Student: The target is an archaeal 4Fe-4S ferredoxin-type domain-containing protein: MQIYRLKINKNTCIGCNICVTSCPINFNQLKEMGYLTQENAVILVKNGMAYDIFTEGRTHNCDGCGVCVKFCPVSAIKLELLES

The starting antibody Fv, numbered sequentially along each chain, is: VH: EVQLVESGGGLVQPGGSLRLSCAASGFTFSKHQMNWVRQAPGKGLEWVGEILNEPNGYTTHYAESVKGRFTISRDDSKNSLYLQMNSLKTEDTAVYYCARFTYYYNYYGSGEVKDVPWGQGTTVTVSS VL: DIVMTQTPLSLSVTPGQPASISCKSSQSLDDYPGYTDLNWVLQKPGQSPQRLIYEVSNRFSGVPDRFSGSGSGTDFTLKISRVEAEDVGVYYCMQDSWLLTFGQGTKLEIK

Computed backbone of the complex, before any changes:
């Protein structure tokens, strides 16, 4: 199984939420649930900073599609493969 | 077995150019970001730069000390990482290592996490 | 760039005694939720570097359990509970939060 983490440049991230809304997994959860939480999201913004949701037992993992990397207006995001 | 093997080092005059290669085996090279790290004689480790993978758009980043002079590239079909060094200075004299710092996270269970060993490095000497 | 500062830069230890190395980062290495991008690297004399510890406290396979890492935020520590002759070398902390940077290194010697 392929699992990715997202790394965020804390010095350049502006907390704009573009990565949150552009993530296809997040988008599908927004359509189904109407909201995002740490349980159903891959990436969120907290305190003006984007962060990936990487906790044991979450049901939705980043699949490495790269949409958030491409659309980040300040190029503050990269993917890193975590495989087990 | 997992291996990284650097080559292409040598003696070069200031202002010259040199191209280093790194051959990777034993893992799926194309899925991992790769790094160059150097060590000047008697000094500590210094990160030179990185090249990311295809989902990251093959983006490169460089240490300020080499930006504009060094270019990192990769050929995923050949499992190879390259470092093109131009406008070389005496302070670029070092052993150059290629490295993979990503590791397999054991998200769903316990188990030993193996690292990728560094290669032996290749020596670049910039001298008159 | 994230600056990594190690103390001490040199350490001389009697075999069997503990050793402790401190590393401070110029900004928090904590990543939400709950992992921290701090590694420890050892370079033994005449050898290539090898990683010992990832994510503050996790040993890579083959690393003896006398090595332990701790810390959070900006302050980190590597401890060796009982130094052996084979532990001689230079120890580096390394962050991989954004880009990579190394500390200056701590040379461990046996008295």
């Amino acid at each position: 199984m392929q699992i990715y983490r997202l790394k965020i440049n804390k010095n350049t991230c502006i907390g704009c939420n573009i990565c949150v809304t552009s993530c296809p997994i997040n988008f599908n959860q927004l359509k189904e649930m109407g909201y995002l939480t740490q349980e159903n999201a891959v990436i969120l913004v907290k305190n003006g900073m984007a962060y990936d949701i990487f906790t044991e037992g979450r049901t939705h993992n980043c699949d490495g599609c790269g949409v958030c990397v491409k659309f980040c207006p300040v190029s503050a995001i990269k993917l890193e493969l975590l495989e087990s | 077995e997992v291996q990284l093997v650097e080559s292409g080092g040598g003696l070069v005059q200031p202002g010259g150019s040199l191209r280093l290669s790194c051959a990777a085996s034993g893992f799926t090279f194309s899925k991992h970001q790769m790094n160059w790290v150097r060590q000047a004689p008697g000094k500590g480790l210094e990160w030179v730069g990185e090249i990311l993978n295809e989902p990251n758009g093959y983006t490169t980043h460089y240490a300020e000390s080499v930006k504009g002079r060094f270019t990192i590239s990769r050929d995923d079909s050949k499992n190879s990482l390259y470092l093109q060094m131009n406008s070389l200075k005496t302070e670029d004299t070092a052993v150059y290592y290629c490295a993979r710092f990503t590791y397999y996270y054991n998200y769903y269970g316990s188990g030993e996490v193996k690292d990728v060993p560094w290669g032996q490095g290749t020596t670049v000497t910039v001298s008159s | 760039d994230i600056v990594m500062t190690q103390t001490p830069l040199s350490l001389s230890v009697t075999p069997g005694q503990p050793a402790s190395i401190s590393c401070k980062s110029s900004q928090s290495l904590d990543d939400y939720p709950g992992y921290t991008d701090l590694n420890w690297v050892l370079q033994k004399p005449g050898q290539s570097p090898q990683r010992l510890i990832y994510e503050v406290s996790n040993r890579f396979s083959g690393v003896p359990d006398r090595f332990s890492g701790s810390g959070s935020g900006t302050d980190f520590t590597l401890k060796i509970s009982r130094v052996e002759a084979e532990d001689v070398g230079v120890y580096y902390c390394m962050q991989d939060s954004w880009l990579l940077t190394f500390g200056q290194g701590t040379k461990l010697e046996i008295k």

Where do they meet?

Tutor: Mainly along the target's strands. The light chain faces target R5 to N11 and the region around Y51, while the heavy chain covers target K78 to E83 and the loop around F54. Every structure here, and every gain, loss or lack of change, is computed rather than measured.

Student: What does light-chain L29D do?

Tutor: It ranks better and becomes the working design. Both leucine and aspartate at this CDR-L1 position only graze target K10, though a negative charge plausibly suits that lysine. Elsewhere, light-chain W98 gains a backbone hydrogen bond to target K78 and light-chain D30 loses one to K10, so the cause is uncertain.

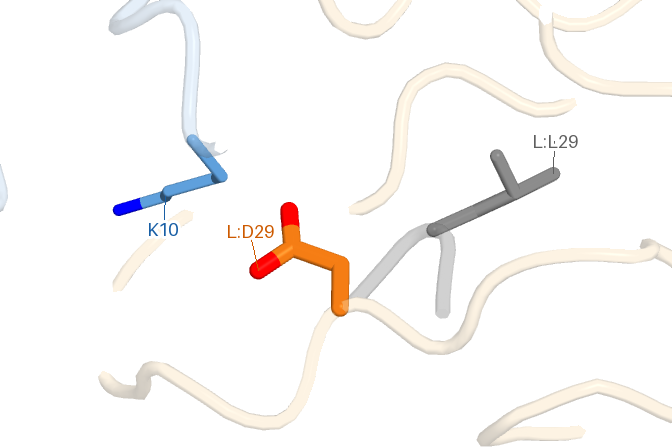
Light-chain L29D beside target K10, with the old side chain gray, the new one orange and target residues blue. Here and below, any dashes link polar atoms that lie close in one sampled model; only those that persist from model to model count as bonds in the text.

Student: And light-chain W98L, in CDR-L3?

Tutor: This candidate is far less likely to bind, by the model, so W98 stays. The tryptophan lies against two target segments, K7 to N9 and A76 to K78. With leucine, no reliable pose emerges. Presumably the smaller side chain cannot bridge them as the broad ring does.

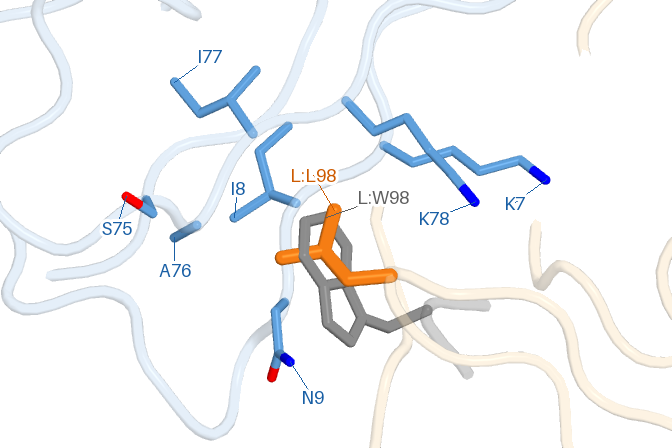
Light-chain W98L with target K7 to N9 and S75 to K78.

Student: What about heavy-chain N56R + light-chain D31V?

Tutor: The pair ranks far worse and is dropped. Heavy-chain N56, in CDR-H2, rests on target K78 and L79 and hydrogen-bonds to the L79 backbone, while light-chain D31 has no consistent contact. The candidate cannot be placed with confidence. Arginine beside target K78 may be repelled, but neither mutation is isolated.

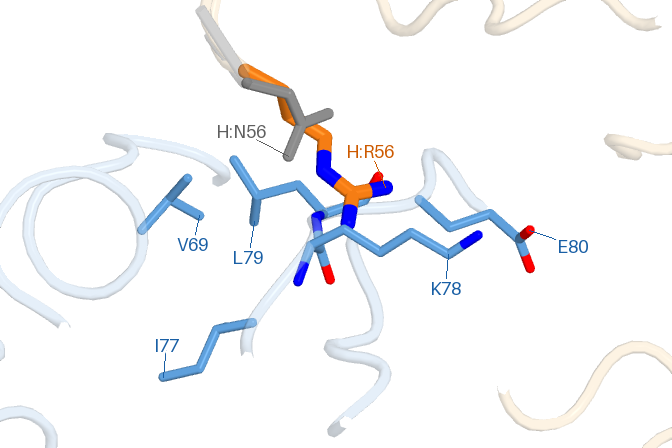
Heavy-chain N56R laid onto the earlier pose, with target V69 and I77 to E80.

Student: How does heavy-chain Q33R fare?

Tutor: The modelled interface deteriorates sharply, and glutamine is retained. Its hydrogen bond from CDR-H1 to target E80 becomes a salt bridge, but the arginine also sits near target K7 and K78. Repulsion from those lysines probably outweighs the new pairing.

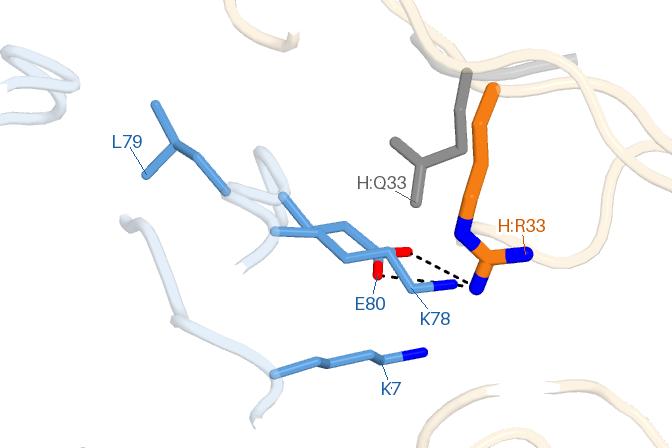
Heavy-chain Q33R with target K7, K78, L79 and E80.

Student: What happens with heavy-chain P55Y?

Tutor: It is predicted to impair binding and is left behind. Either residue only brushes target G64, G66, V69 and L79, so the contacts don't explain the decline. Proline may help shape CDR-H2.

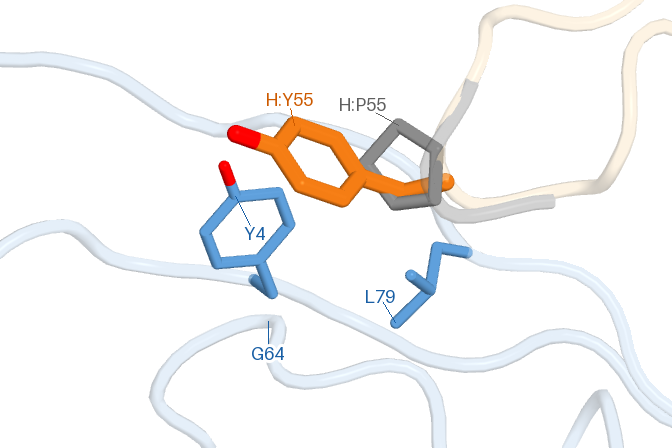
Heavy-chain P55Y with target Y4, G64 and L79.

Student: And heavy-chain L52V + Y108W?

Tutor: That ranks much worse, so neither is kept. Heavy-chain L52 leans on target K78, whereas Y108, in CDR-H3, has no stable partner in the working design. The candidate has no dependable pose. Valine might fall short of the lysine, or tryptophan might disturb its loop, but the effects cannot be separated.

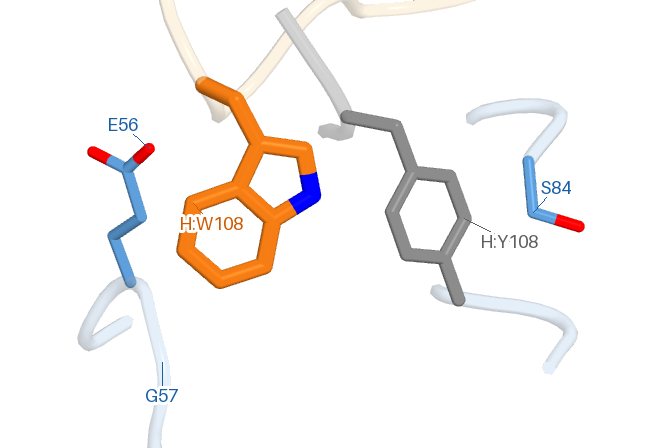
Heavy-chain Y108W laid onto the earlier pose, with target E56, G57 and S84.

Student: What comes of heavy-chain G57Y + Y103H?

Tutor: The modelled interface improves, and both enter the working design. Where glycine has no lasting contact, heavy-chain Y57 reaches from CDR-H2 to the target's helical V69 and K70 and hydrogen-bonds to the G66 backbone. Heavy-chain Y103H gives up a hydrogen bond to target R5 and just skims L81 and L82. This pair alone cannot apportion the credit.

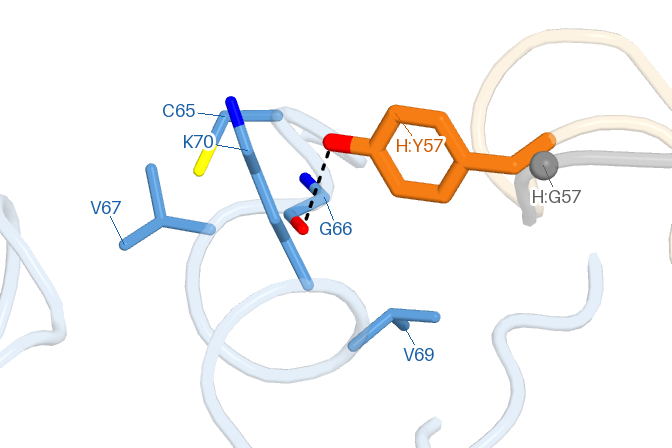
Heavy-chain G57Y with target C65, G66, V67, V69 and K70.

Student: What does the reversal, heavy-chain Y57G, show?

Tutor: It ranks worse, so tyrosine stays. The contacts with target G66, V69 and K70 vanish. Since heavy-chain H103 is still present, this isolates a contribution from the tyrosine, probably through its packing and hydrogen bond.

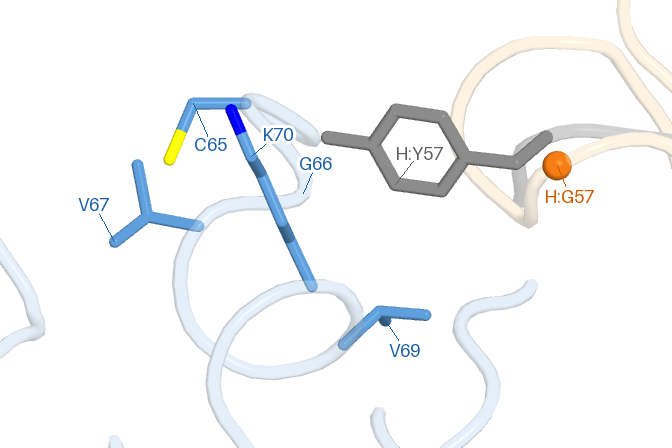
Heavy-chain Y57G with target C65, G66, V67, V69 and K70.

Student: How about heavy-chain Y104F?

Tutor: The ranking hardly moves, and the working design keeps Y104. This CDR-H3 tyrosine touches target L81, E83 and S84, while phenylalanine retains only S84. The hydroxyl and the extra contacts seem to matter little.

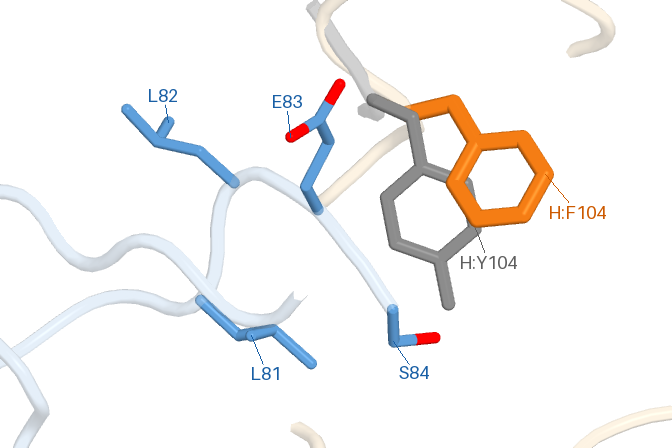
Heavy-chain Y104F with target L81 to S84.

Student: And heavy-chain L52Y?

Tutor: By the model, it is less likely to bind, so leucine remains. Tyrosine still meets target K78 and adds packing and a hydrogen bond with E80, but heavy-chain T102 loses its own contact with E80. The bulkier ring may gain its contact at a neighbour's expense.

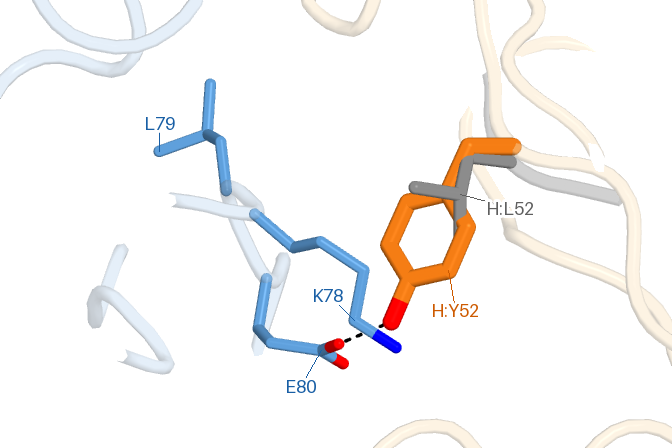
Heavy-chain L52Y with target K78, L79 and E80.

Student: What of heavy-chain Y57M + light-chain W98Y?

Tutor: Together they are predicted to impair binding, and both are discarded. Methionine keeps the packing against target V69 and K70 but loses the hydrogen bond to G66. Light-chain Y98 preserves the tryptophan's contacts and adds a hydrogen bond to the target S75 backbone. The lost bond, the smaller ring or both could be responsible.

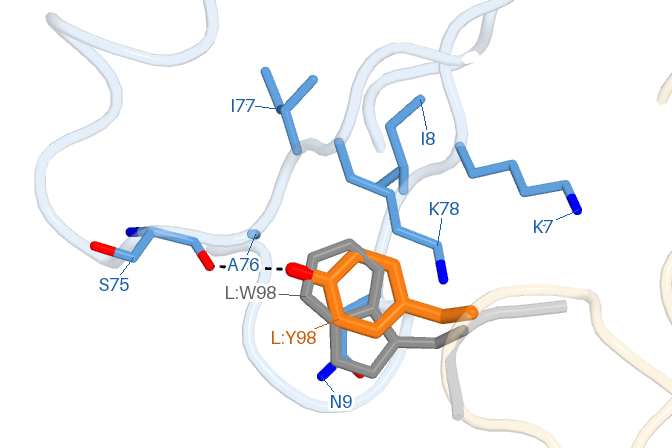
Light-chain W98Y with target K7 to N9 and S75 to K78.

Student: Where does heavy-chain Y107Q rank?

Tutor: About level with the working design, which stands. Tyrosine lies against target F54 and E56, and glutamine against F54 alone. An aromatic ring appears unnecessary at this CDR-H3 position.

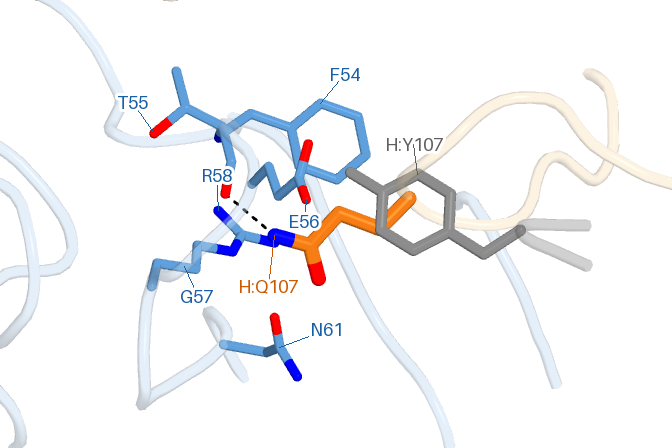
Heavy-chain Y107Q, the old binder laid onto the new pose, with target F54 to R58 and N61.

Student: And light-chain S97D?

Tutor: Predicted binding is essentially unchanged, so serine stays. Both residues make only glancing contact with target K7 and I8. The added charge in CDR-L3 forms no salt bridge, perhaps because it is too far from the lysine.

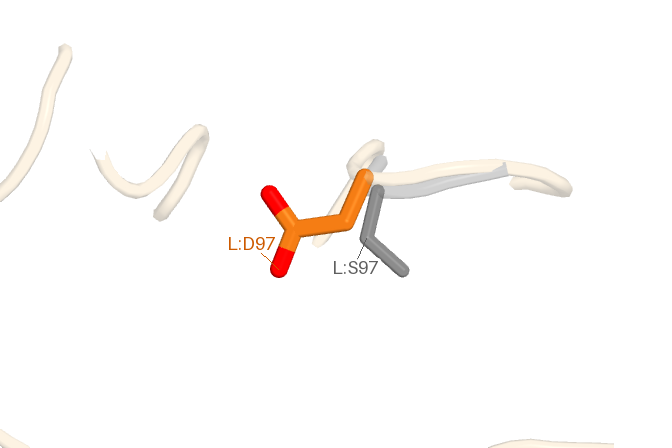
Light-chain S97D, with no target residue close enough to be drawn.

Student: What does light-chain P33N do?

Tutor: It is predicted to improve binding and joins the working design. Proline scarcely reaches target D52, whereas asparagine hydrogen-bonds to it. The amide offers this acidic residue a donor that proline lacks, which likely explains the gain.

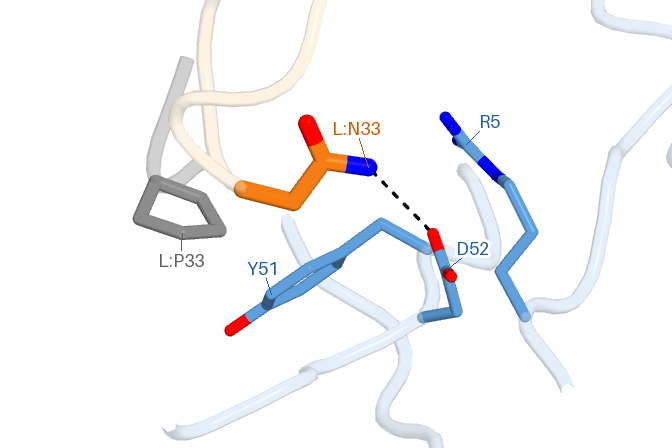
Light-chain P33N with target R5, Y51 and D52.

Student: How does heavy-chain P107 compare, through Y107P?

Tutor: It ranks about the same and is not adopted. Tyrosine now contacts target F54, E56 and E83, and proline holds none of them. Meanwhile heavy-chain P55 picks up target L79, and heavy-chain Y105 picks up I3. Either these compensate, or the tyrosine contributes little.

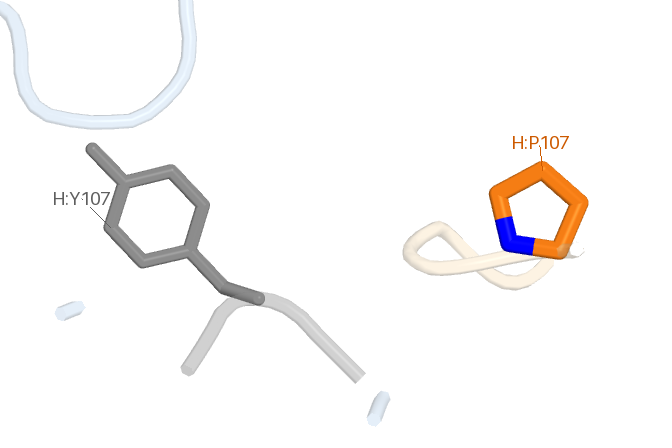
Heavy-chain Y107P, the old binder laid onto the new pose, with no target residue close enough to be drawn.

Student: What about light-chain Y32I?

Tutor: The modelled interface deteriorates, so Y32 is kept. Isoleucine still rests on target K46 and Y51 but loses the hydrogen bond to N47. Light-chain N33 also loses its bond to target D52, and light-chain D29 loses the salt bridge it now makes with K10, although light-chain S28 gains a backbone bond to that lysine. The tyrosine may help position much of CDR-L1.

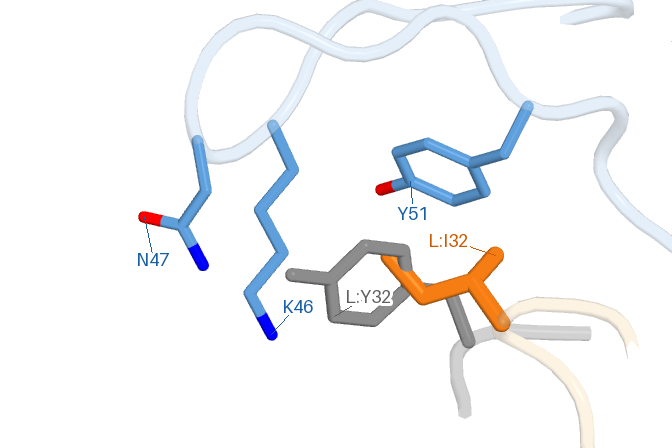
Light-chain Y32I with target K46, N47 and Y51.

Student: And heavy-chain K31R + Y107F?

Tutor: The candidate is about as likely to bind, by the model, and neither mutation is carried forward. Arginine in CDR-H1 keeps the lysine's contact with target L81 and adds Q2. Phenylalanine keeps target F54 and E56 but loses E83. Both mutations may be neutral, or their effects may cancel.

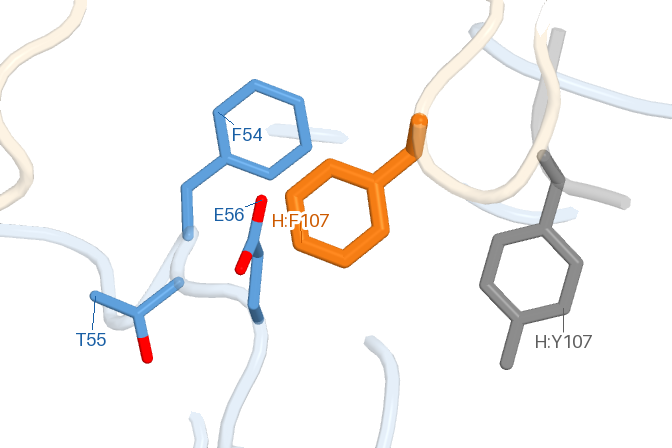
Heavy-chain Y107F, the old binder laid onto the new pose, with target F54, T55 and E56.

Student: Which design is best overall?

Tutor: The one with heavy-chain G57Y + Y103H and light-chain L29D + P33N. It ranks far better than the start, and its interface is confidently predicted: VH: EVQLVESGGGLVQPGGSLRLSCAASGFTFSKHQMNWVRQAPGKGLEWVGEILNEPNYYTTHYAESVKGRFTISRDDSKNSLYLQMNSLKTEDTAVYYCARFTHYYNYYGSGEVKDVPWGQGTTVTVSS VL: DIVMTQTPLSLSVTPGQPASISCKSSQSDDDYNGYTDLNWVLQKPGQSPQRLIYEVSNRFSGVPDRFSGSGSGTDFTLKISRVEAEDVGVYYCMQDSWLLTFGQGTKLEIK

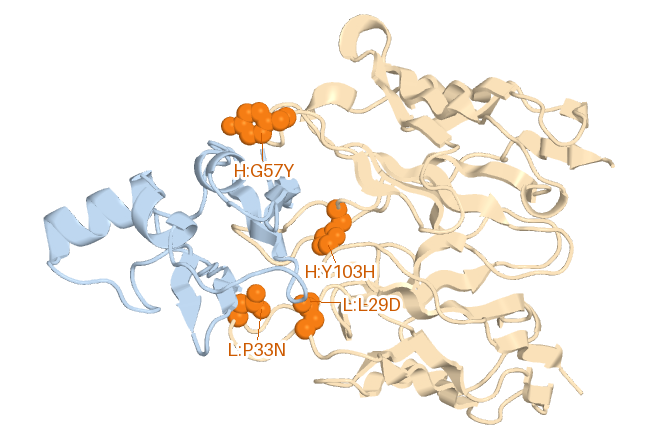
The whole final complex, target pale blue and binder pale orange, with side chains that differ from the start as orange spheres.

Student: So what does this target want from a binder?

Tutor: On the light chain, the predictions favor a broad aromatic, W98, spanning the target segments around K7 and K78. They also favor an acid at 29 near target K10, a tyrosine at 32 reaching N47, and a hydrogen-bond donor at 33 for D52. Light-chain D37 and D96 pair with target K7, and heavy-chain E50 with K78, though no candidate tests them.

On the heavy chain, they favor tyrosine at 57 against the target helix, leucine at 52 beside target K78, and proline at 55. Keeping N56 for its bond to the target backbone looks prudent, while positions 104 and 107 tolerate the substitutions tried.

They argue against positive charge near target K7 and K78, even to reach E80, and against aliphatic replacements for light-chain W98 or Y32. An added hydrogen bond is not enough in itself, so check what it does to the neighbouring contacts.